# Designing an antibody against ribosomal protein bS20

A leucine ends the chain of bS20, a protein of the bacterial small ribosomal subunit. This last residue sits just beyond a helix, at the edge of a site that mixes hydrophobic, polar and charged side chains. The binder is an antibody Fv, numbered sequentially along its heavy and light chains.

Target sequence: MANTRSAAKRARQTVKRSLRNRSAVTRLRTMQRQVRSAATPSGDQIRAVISAIDKAAKRGVIHLNAANRRKARLNKALATL

Starting design: VH: EVQLVESGGGLIQPGGSLRLSCAASGLELRYHLMHWVRQAPGKGLEWVSVLPVFGPPYYADSVKGRFTISRNNSKNTLYLQMNSLRAEDTAIYYCARKRKYALASWGQGTLVTVSS VL: DIQMTQSPSSVSASVGDRVTITCRASQGNNKRLAWYQQKPGKAPQLLIYAASNLQSGVPPRFSGSGSGTDFTLTITSLQPEDFASYYCQQLGDSGSLTFGGGTKVEIK

Structure prediction before any mutation:
Amino acid sequence: MANTRSAAKRARQTVKRSLRNRSAVTRLRTMQRQVRSAATPSGDQIRAVISAIDKAAKRGVIHLNAANRRKARLNKALATL
Amino acid sequence: EVQLVESGGGLIQPGGSLRLSCAASGLELRYHLMHWVRQAPGKGLEWVSVLPVFGPPYYADSVKGRFTISRNNSKNTLYLQMNSLRAEDTAIYYCARKRKYALASWGQGTLVTVSS
Amino acid sequence: DIQMTQSPSSVSASVGDRVTITCRASQGNNKRLAWYQQKPGKAPQLLIYAASNLQSGVPPRFSGSGSGTDFTLTITSLQPEDFASYYCQQLGDSGSLTFGGGTKVEIK
Repeated sequence: MANTRSAAKRARQTVKRSLRNRSAVTRLRTMQRQVRSAATPSGDQIRAVISAIDKAAKRGVIHLNAANRRKARLNKALATL
Repeated sequence: EVQLVESGGGLIQPGGSLRLSCAASGLELRYHLMHWVRQAPGKGLEWVSVLPVFGPPYYADSVKGRFTISRNNSKNTLYLQMNSLRAEDTAIYYCARKRKYALASWGQGTLVTVSS
Repeated sequence: DIQMTQSPSSVSASVGDRVTITCRASQGNNKRLAWYQQKPGKAPQLLIYAASNLQSGVPPRFSGSGSGTDFTLTITSLQPEDFASYYCQQLGDSGSLTFGGGTKVEIK
């Protein structure tokens, strides 16, 4: 009885967490596409992508090495703006 | 409204060390390129260092190996650790935030005097 | 390394005069030039960014122009509050900066 109730709670939390993670990944992909396709992305757009990358890496949605490579490129773009 | 407030300046003997602080409000420092710029009495502006959002800092040749720029994200504070100070380091030190190819926000400055 | 040559180093002028200050960069970086005003005892303040754009709150008597390596700040009708020092600044590729030597605008 206690194990079944705990399993149901974990299942509900897993679905909620999965939906939040999927939304975050979709938002990040959209933000990255907007920056890549812009002739002159704004510094605010680039900072928002860096923040989203940090959140995604903290959640384990993207690997730390990939996050660091993307942030390095985004910082180079920020440095020239 | 962005505000930057420097502190930690004072009188120090040559060879000594000081740490300058720049407390920020109205922005998250970790997402902005932050600079130190100094001005010797009666002289012009001299760039000292930049701390990028990600990656290594850069320094003017005159301070490389002696100065270290850093920040504490939880305190929203930028630092300049100055070691092996020399008379020519005597200056007002400003922290500033880059935006739009330029330093859009400046602190009031803190005076460092290096003298026997 | 980018070097900035700013001229003149000082100018004596009267209220109402037109003042022109120039900066020359050793290498072109057209859109990464700024102009600052500094009054005695105060921090510098941004006047112009990206060579020609006025910062919010800057009077229209200030203008910036130029491209390539040659840049100009113009004050079309000098006011009493404009007696100050002026600096150009170029932004480098890695985020480093180079300032011009400065121009002191003094009352005649």

All structures are predicted, and each outcome comes from comparing computed interfaces, with nothing measured.

## Trial 1: heavy K98V

Q: What happens when valine replaces this lysine in CDR-H3?

A: Predicted affinity decreases sharply. Heavy K98 hydrogen-bonds to the backbone of target L78, A79 and L81, whereas the valine variant cannot be placed reliably. Lysine probably suits the exposed carbonyls at the helix end, to which a valine side chain can donate nothing.

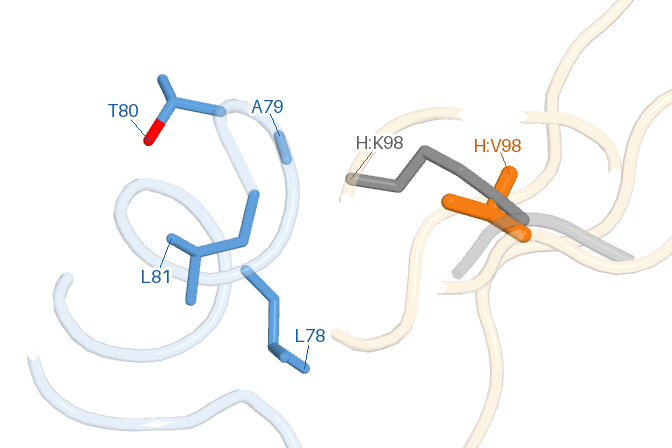
Heavy K98V is laid onto the earlier pose, with the old side chain gray, the new one orange, and target L78, A79, T80 and L81 blue. In every panel, a dashed line is a polar contact in that particular model; the text follows the consensus of the predictions, so the two can differ.

## Trial 2: heavy Y101E

Q: How does glutamate compare with tyrosine further along CDR-H3?

A: It scores below the running best, still the starting design. Glutamate keeps the tyrosine's packing against target L81, but loses the backbone hydrogen bond there and the contact with target T80. Heavy K98 also loses its bond to target A79. A negative charge may be a poor substitute for a ring so near the target's terminal carboxylate.

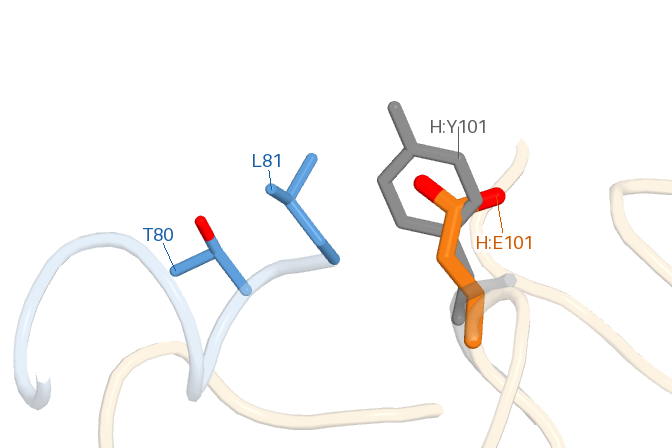
Heavy Y101E is shown beside target T80 and L81.

## Trial 3: heavy V53L

Q: What does lengthening this CDR-H2 valine to leucine do?

A: The variant is far less likely to bind, by the model. Heavy V53 rests against target I50 and L78, and its backbone hydrogen-bonds to target N75. Leucine yields no dependable binding arrangement. Since both side chains are hydrophobic, size or shape is the likely problem.

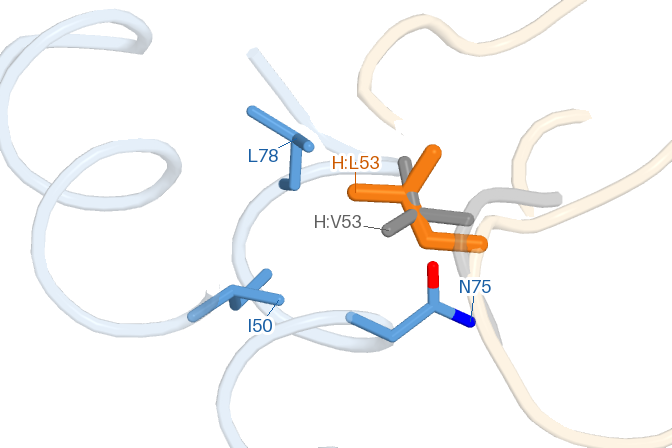
Heavy V53L appears with target I50, N75 and L78.

## Trial 4: heavy H32Y

Q: How does the design fare with tyrosine for histidine in CDR-H1?

A: Predicted affinity increases, and the variant becomes the running best. Both rings lie against target R47, so the contacts do not explain the gain.

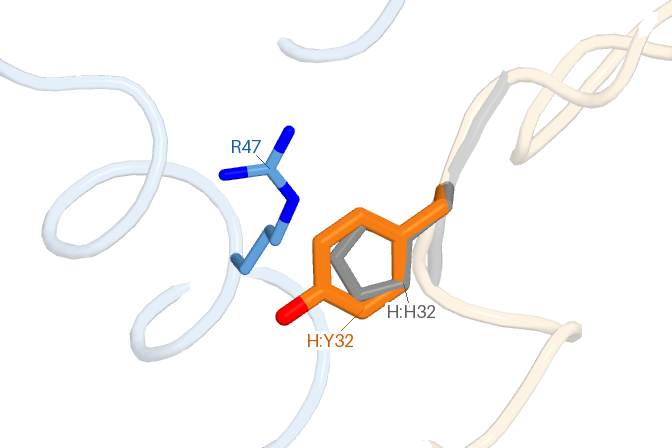
Heavy H32Y is drawn next to target R47.

## Trial 5: heavy L33F

Q: With heavy Y32 in place, what if the neighbouring leucine becomes phenylalanine?

A: This design outperforms the running best in silico and replaces it. The ring keeps leucine's contacts with target L78 and A79 and also reaches N75, plausibly covering the helix face more fully. Elsewhere, heavy Y31 gains a hydrogen bond to target D54 and heavy F54 gains packing against target N75, while heavy Y101 loses its backbone bond to target L81.

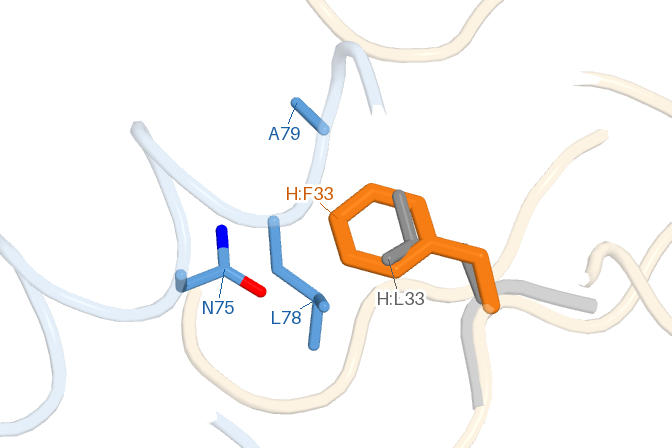
Heavy L33F is shown with target N75, L78 and A79.

## Trial 6: heavy F54Y

Q: What follows from adding a hydroxyl to this CDR-H2 ring?

A: Predicted affinity is about the same, so heavy F54 stays. Either ring lies across target N68, K71, A72 and N75, with a backbone hydrogen bond to N75. The hydroxyl appears to find room but no partner.

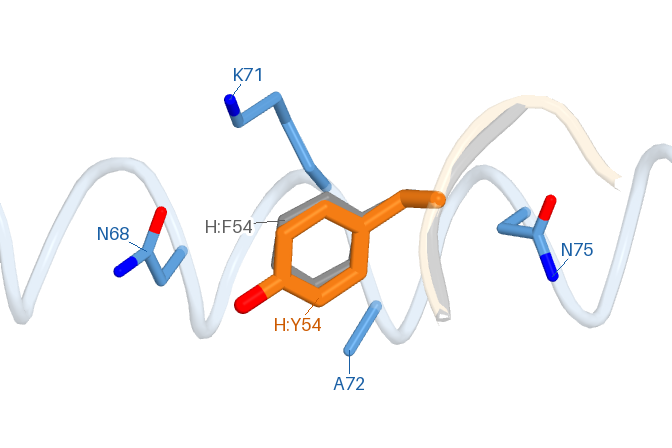
Heavy F54Y appears beside target N68, K71, A72 and N75.

## Trial 7: heavy F54L

Q: How does leucine do at the same position?

A: The variant is expected to be a weaker binder and is dropped. Leucine retains the contacts with target K71, A72 and N75, including the backbone bond, but no longer reaches N68. Spanning this stretch of helix seems to take an aromatic ring.

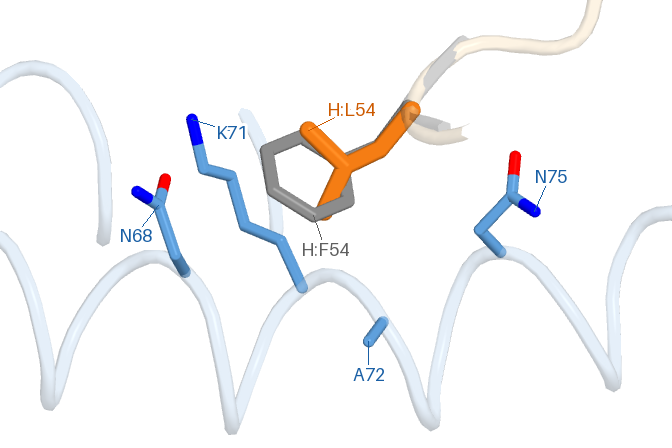
Heavy F54L is drawn with target N68, K71, A72 and N75.

## Trial 8: heavy K98L

Q: What happens when the CDR-H3 lysine becomes leucine?

A: The design scores far below the running best. Leucine cannot make lysine's side-chain bonds to the backbone of target L78, A79 and L81, and the model finds no convincing complex. Valine and leucine both fare badly, which suggests that the long reach and charged tip of lysine are what matter.

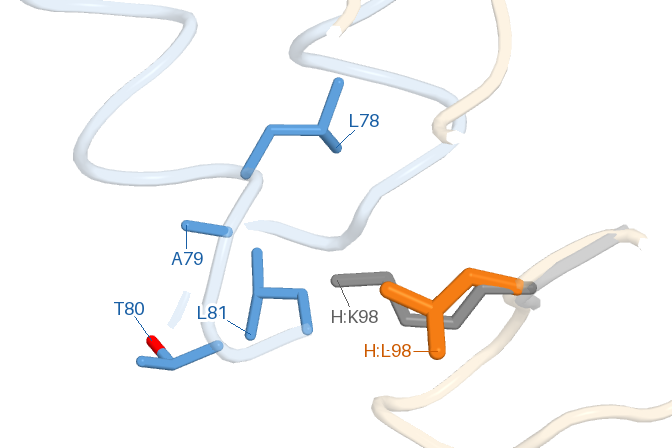
Heavy K98L is overlaid on the earlier pose, beside target L78, A79, T80 and L81.

## Trial 9: heavy R99K

Q: What comes of exchanging one positive residue for another in CDR-H3?

A: The two designs score about level, and heavy R99 remains. Arginine forms a salt bridge with target D44 but sits near the like charge of target R47, while lysine only grazes D44. Losing an attraction and a repulsion together may roughly cancel out.

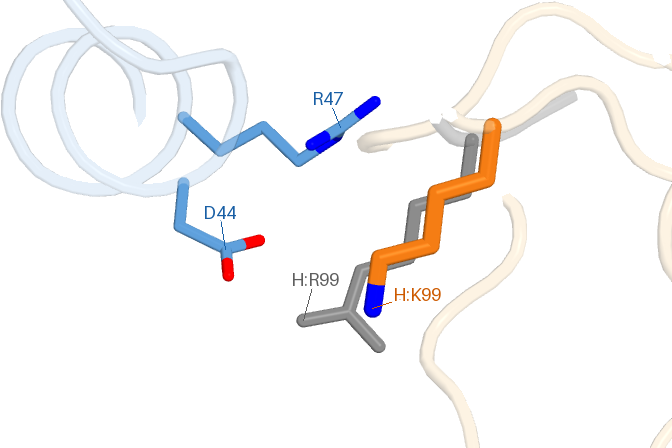
Heavy R99K is shown near target D44 and R47.

## Trial 10: heavy Y101H

Q: How does histidine compare with the CDR-H3 tyrosine?

A: By the model, it is about as likely to bind, so the tyrosine stays. Both pack against target L81, and histidine trades packing against target T80 for a hydrogen bond to its backbone. Set beside the glutamate result, this suggests that the position accepts different rings more readily than an acid.

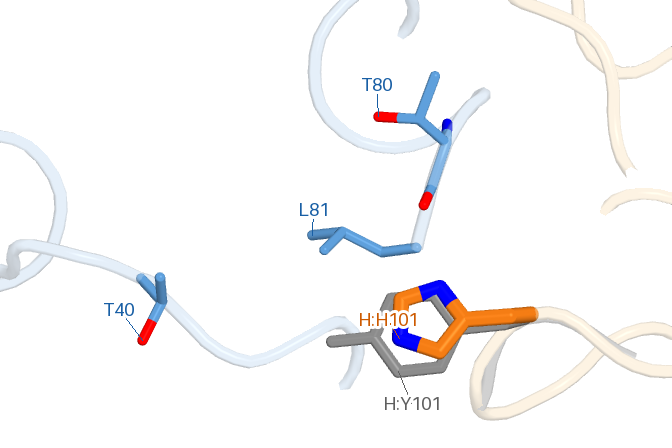
Heavy Y101H appears with target T40, T80 and L81.

## Trial 11: heavy F33R

Q: What does arginine do in place of the CDR-H1 phenylalanine?

A: Predicted affinity decreases steeply, and heavy F33 is retained. Arginine still contacts target L78 and A79, and it hydrogen-bonds to target N75 where the ring packs. That bond probably cannot repay the cost of holding a charge against a hydrophobic patch.

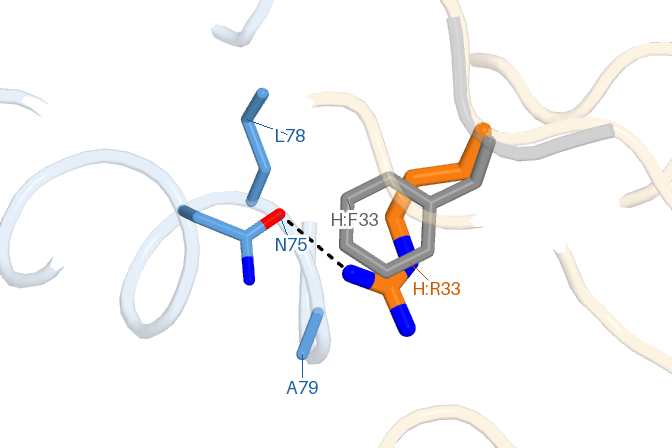
Heavy F33R is drawn beside target N75, L78 and A79.

## Trial 12: light L91Y

Q: What is the effect of tyrosine for leucine in CDR-L3?

A: The variant underperforms the running best in silico and is set aside. Light L91 sits against target T80, whereas tyrosine loses that contact and merely brushes target A79. The larger, rigid ring may not fit where leucine does.

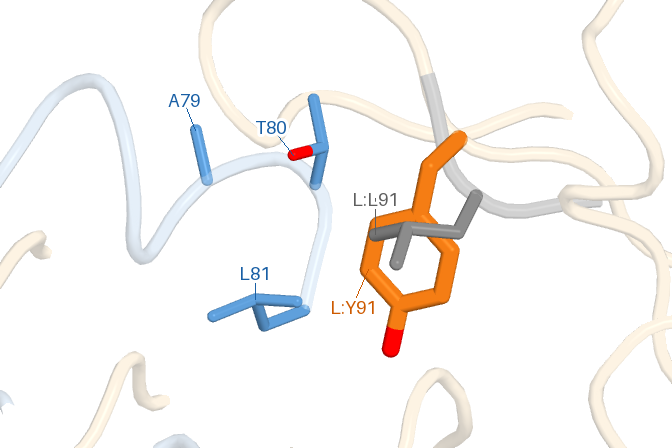
Light L91Y is shown with target A79, T80 and L81.

## Trial 13: heavy V53Q

Q: How does the design respond to glutamine in place of the CDR-H2 valine?

A: A much weaker binder is expected, so heavy V53 stays. Glutamine keeps the contact with target I50 and the backbone bond to target N75, but loses target L78. Together with the leucine result, this points to a snug hydrophobic space that disfavors longer side chains, polar or not.

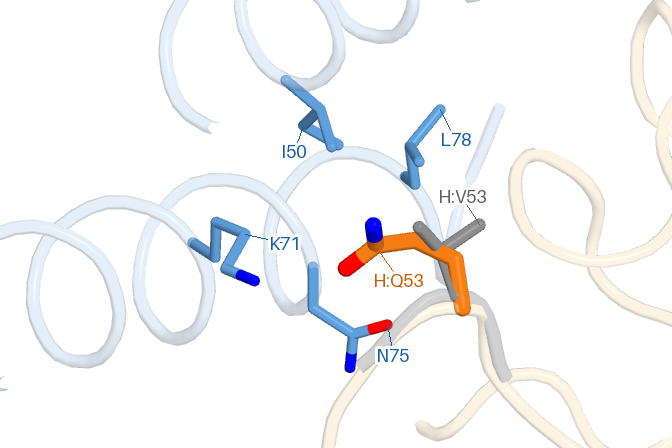
Heavy V53Q appears among target I50, K71, N75 and L78.

## Trial 14: light G92T

Q: What happens when this CDR-L3 glycine becomes threonine?

A: Predicted affinity hardly moves, and the change is not kept. Both residues make only glancing contact with target A79 and T80, so the added side chain seems to have little to engage.

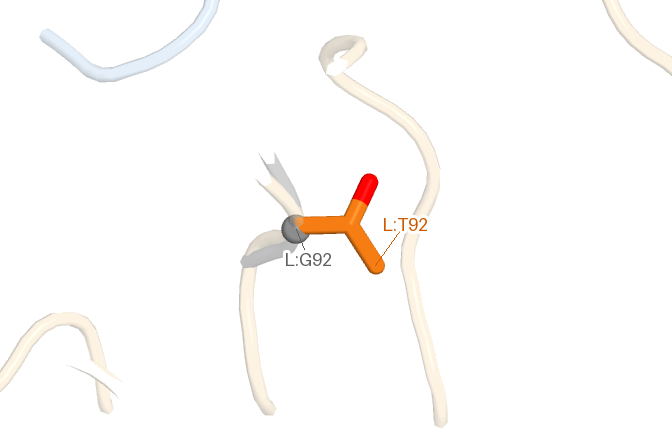
Light G92T is shown with no target residue close enough to draw.

## Trial 15: light D93F

Q: What if the adjacent CDR-L3 aspartate becomes phenylalanine?

A: The variant roughly ties in silico with the running best, which stands. Either residue only skims target A79 and T80, perhaps too remotely for its chemistry to matter. Light R32 gains a hydrogen bond to the backbone of target T80, without evident benefit.

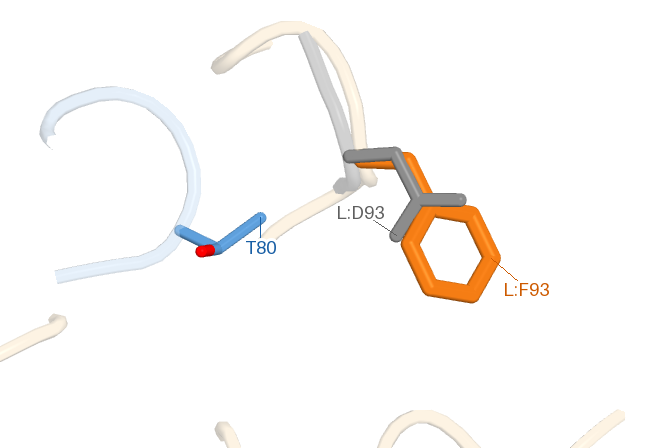
Light D93F is drawn with target T80.

## Trial 16: heavy Y32H

Q: With heavy F33 present, what does restoring the original CDR-H1 histidine do?

A: It scores about the same as the running best, so heavy Y32 is kept. Both rings again rest against target R47. The earlier advantage of tyrosine may depend on the neighbouring residue, though the contacts do not show why.

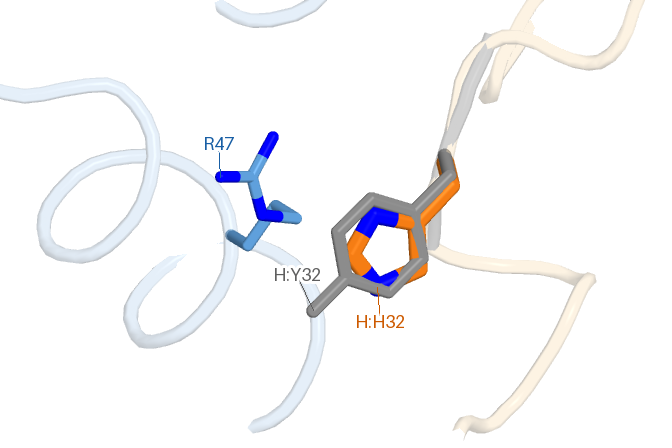
Heavy Y32H appears next to target R47.

## The design with heavy H32Y/L33F

The overall best carries heavy H32Y/L33F. It scores far above the starting design, and its interface is predicted with confidence.

Final design: VH: EVQLVESGGGLIQPGGSLRLSCAASGLELRYYFMHWVRQAPGKGLEWVSVLPVFGPPYYADSVKGRFTISRNNSKNTLYLQMNSLRAEDTAIYYCARKRKYALASWGQGTLVTVSS VL: DIQMTQSPSSVSASVGDRVTITCRASQGNNKRLAWYQQKPGKAPQLLIYAASNLQSGVPPRFSGSGSGTDFTLTITSLQPEDFASYYCQQLGDSGSLTFGGGTKVEIK

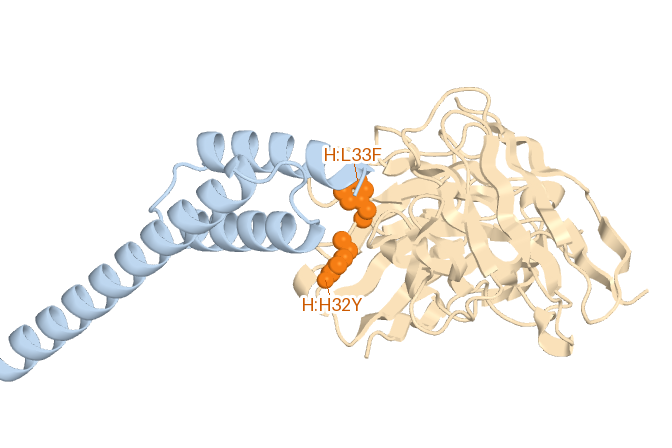
The whole final complex is shown with the target pale blue, the binder pale orange, and the side chains changed by heavy H32Y/L33F as orange spheres.

## What this target wants from a binder

The predictions favor an interface carried mainly by the heavy chain. They call for lysine at heavy 98 to bond with the target's terminal backbone, and compact valine at heavy 53 against target I50 and L78. Aromatic rings suit the last helix: phenylalanine at heavy 33, and phenylalanine or tyrosine at heavy 54. Heavy Y31 contacts target R47, I50, S51 and D54, but no trial tests its importance.

Around this core, the model accepts tyrosine or histidine at heavy 101, and also at heavy 32 once heavy F33 is present. Heavy 99 takes arginine or lysine, and the changes tried at light 92 and 93 make little difference.

The predictions weigh most heavily against aliphatic replacements at heavy 98, longer side chains at heavy 53 and arginine at heavy 33. They also disfavor glutamate at heavy 101, leucine at heavy 54 and tyrosine in place of light L91.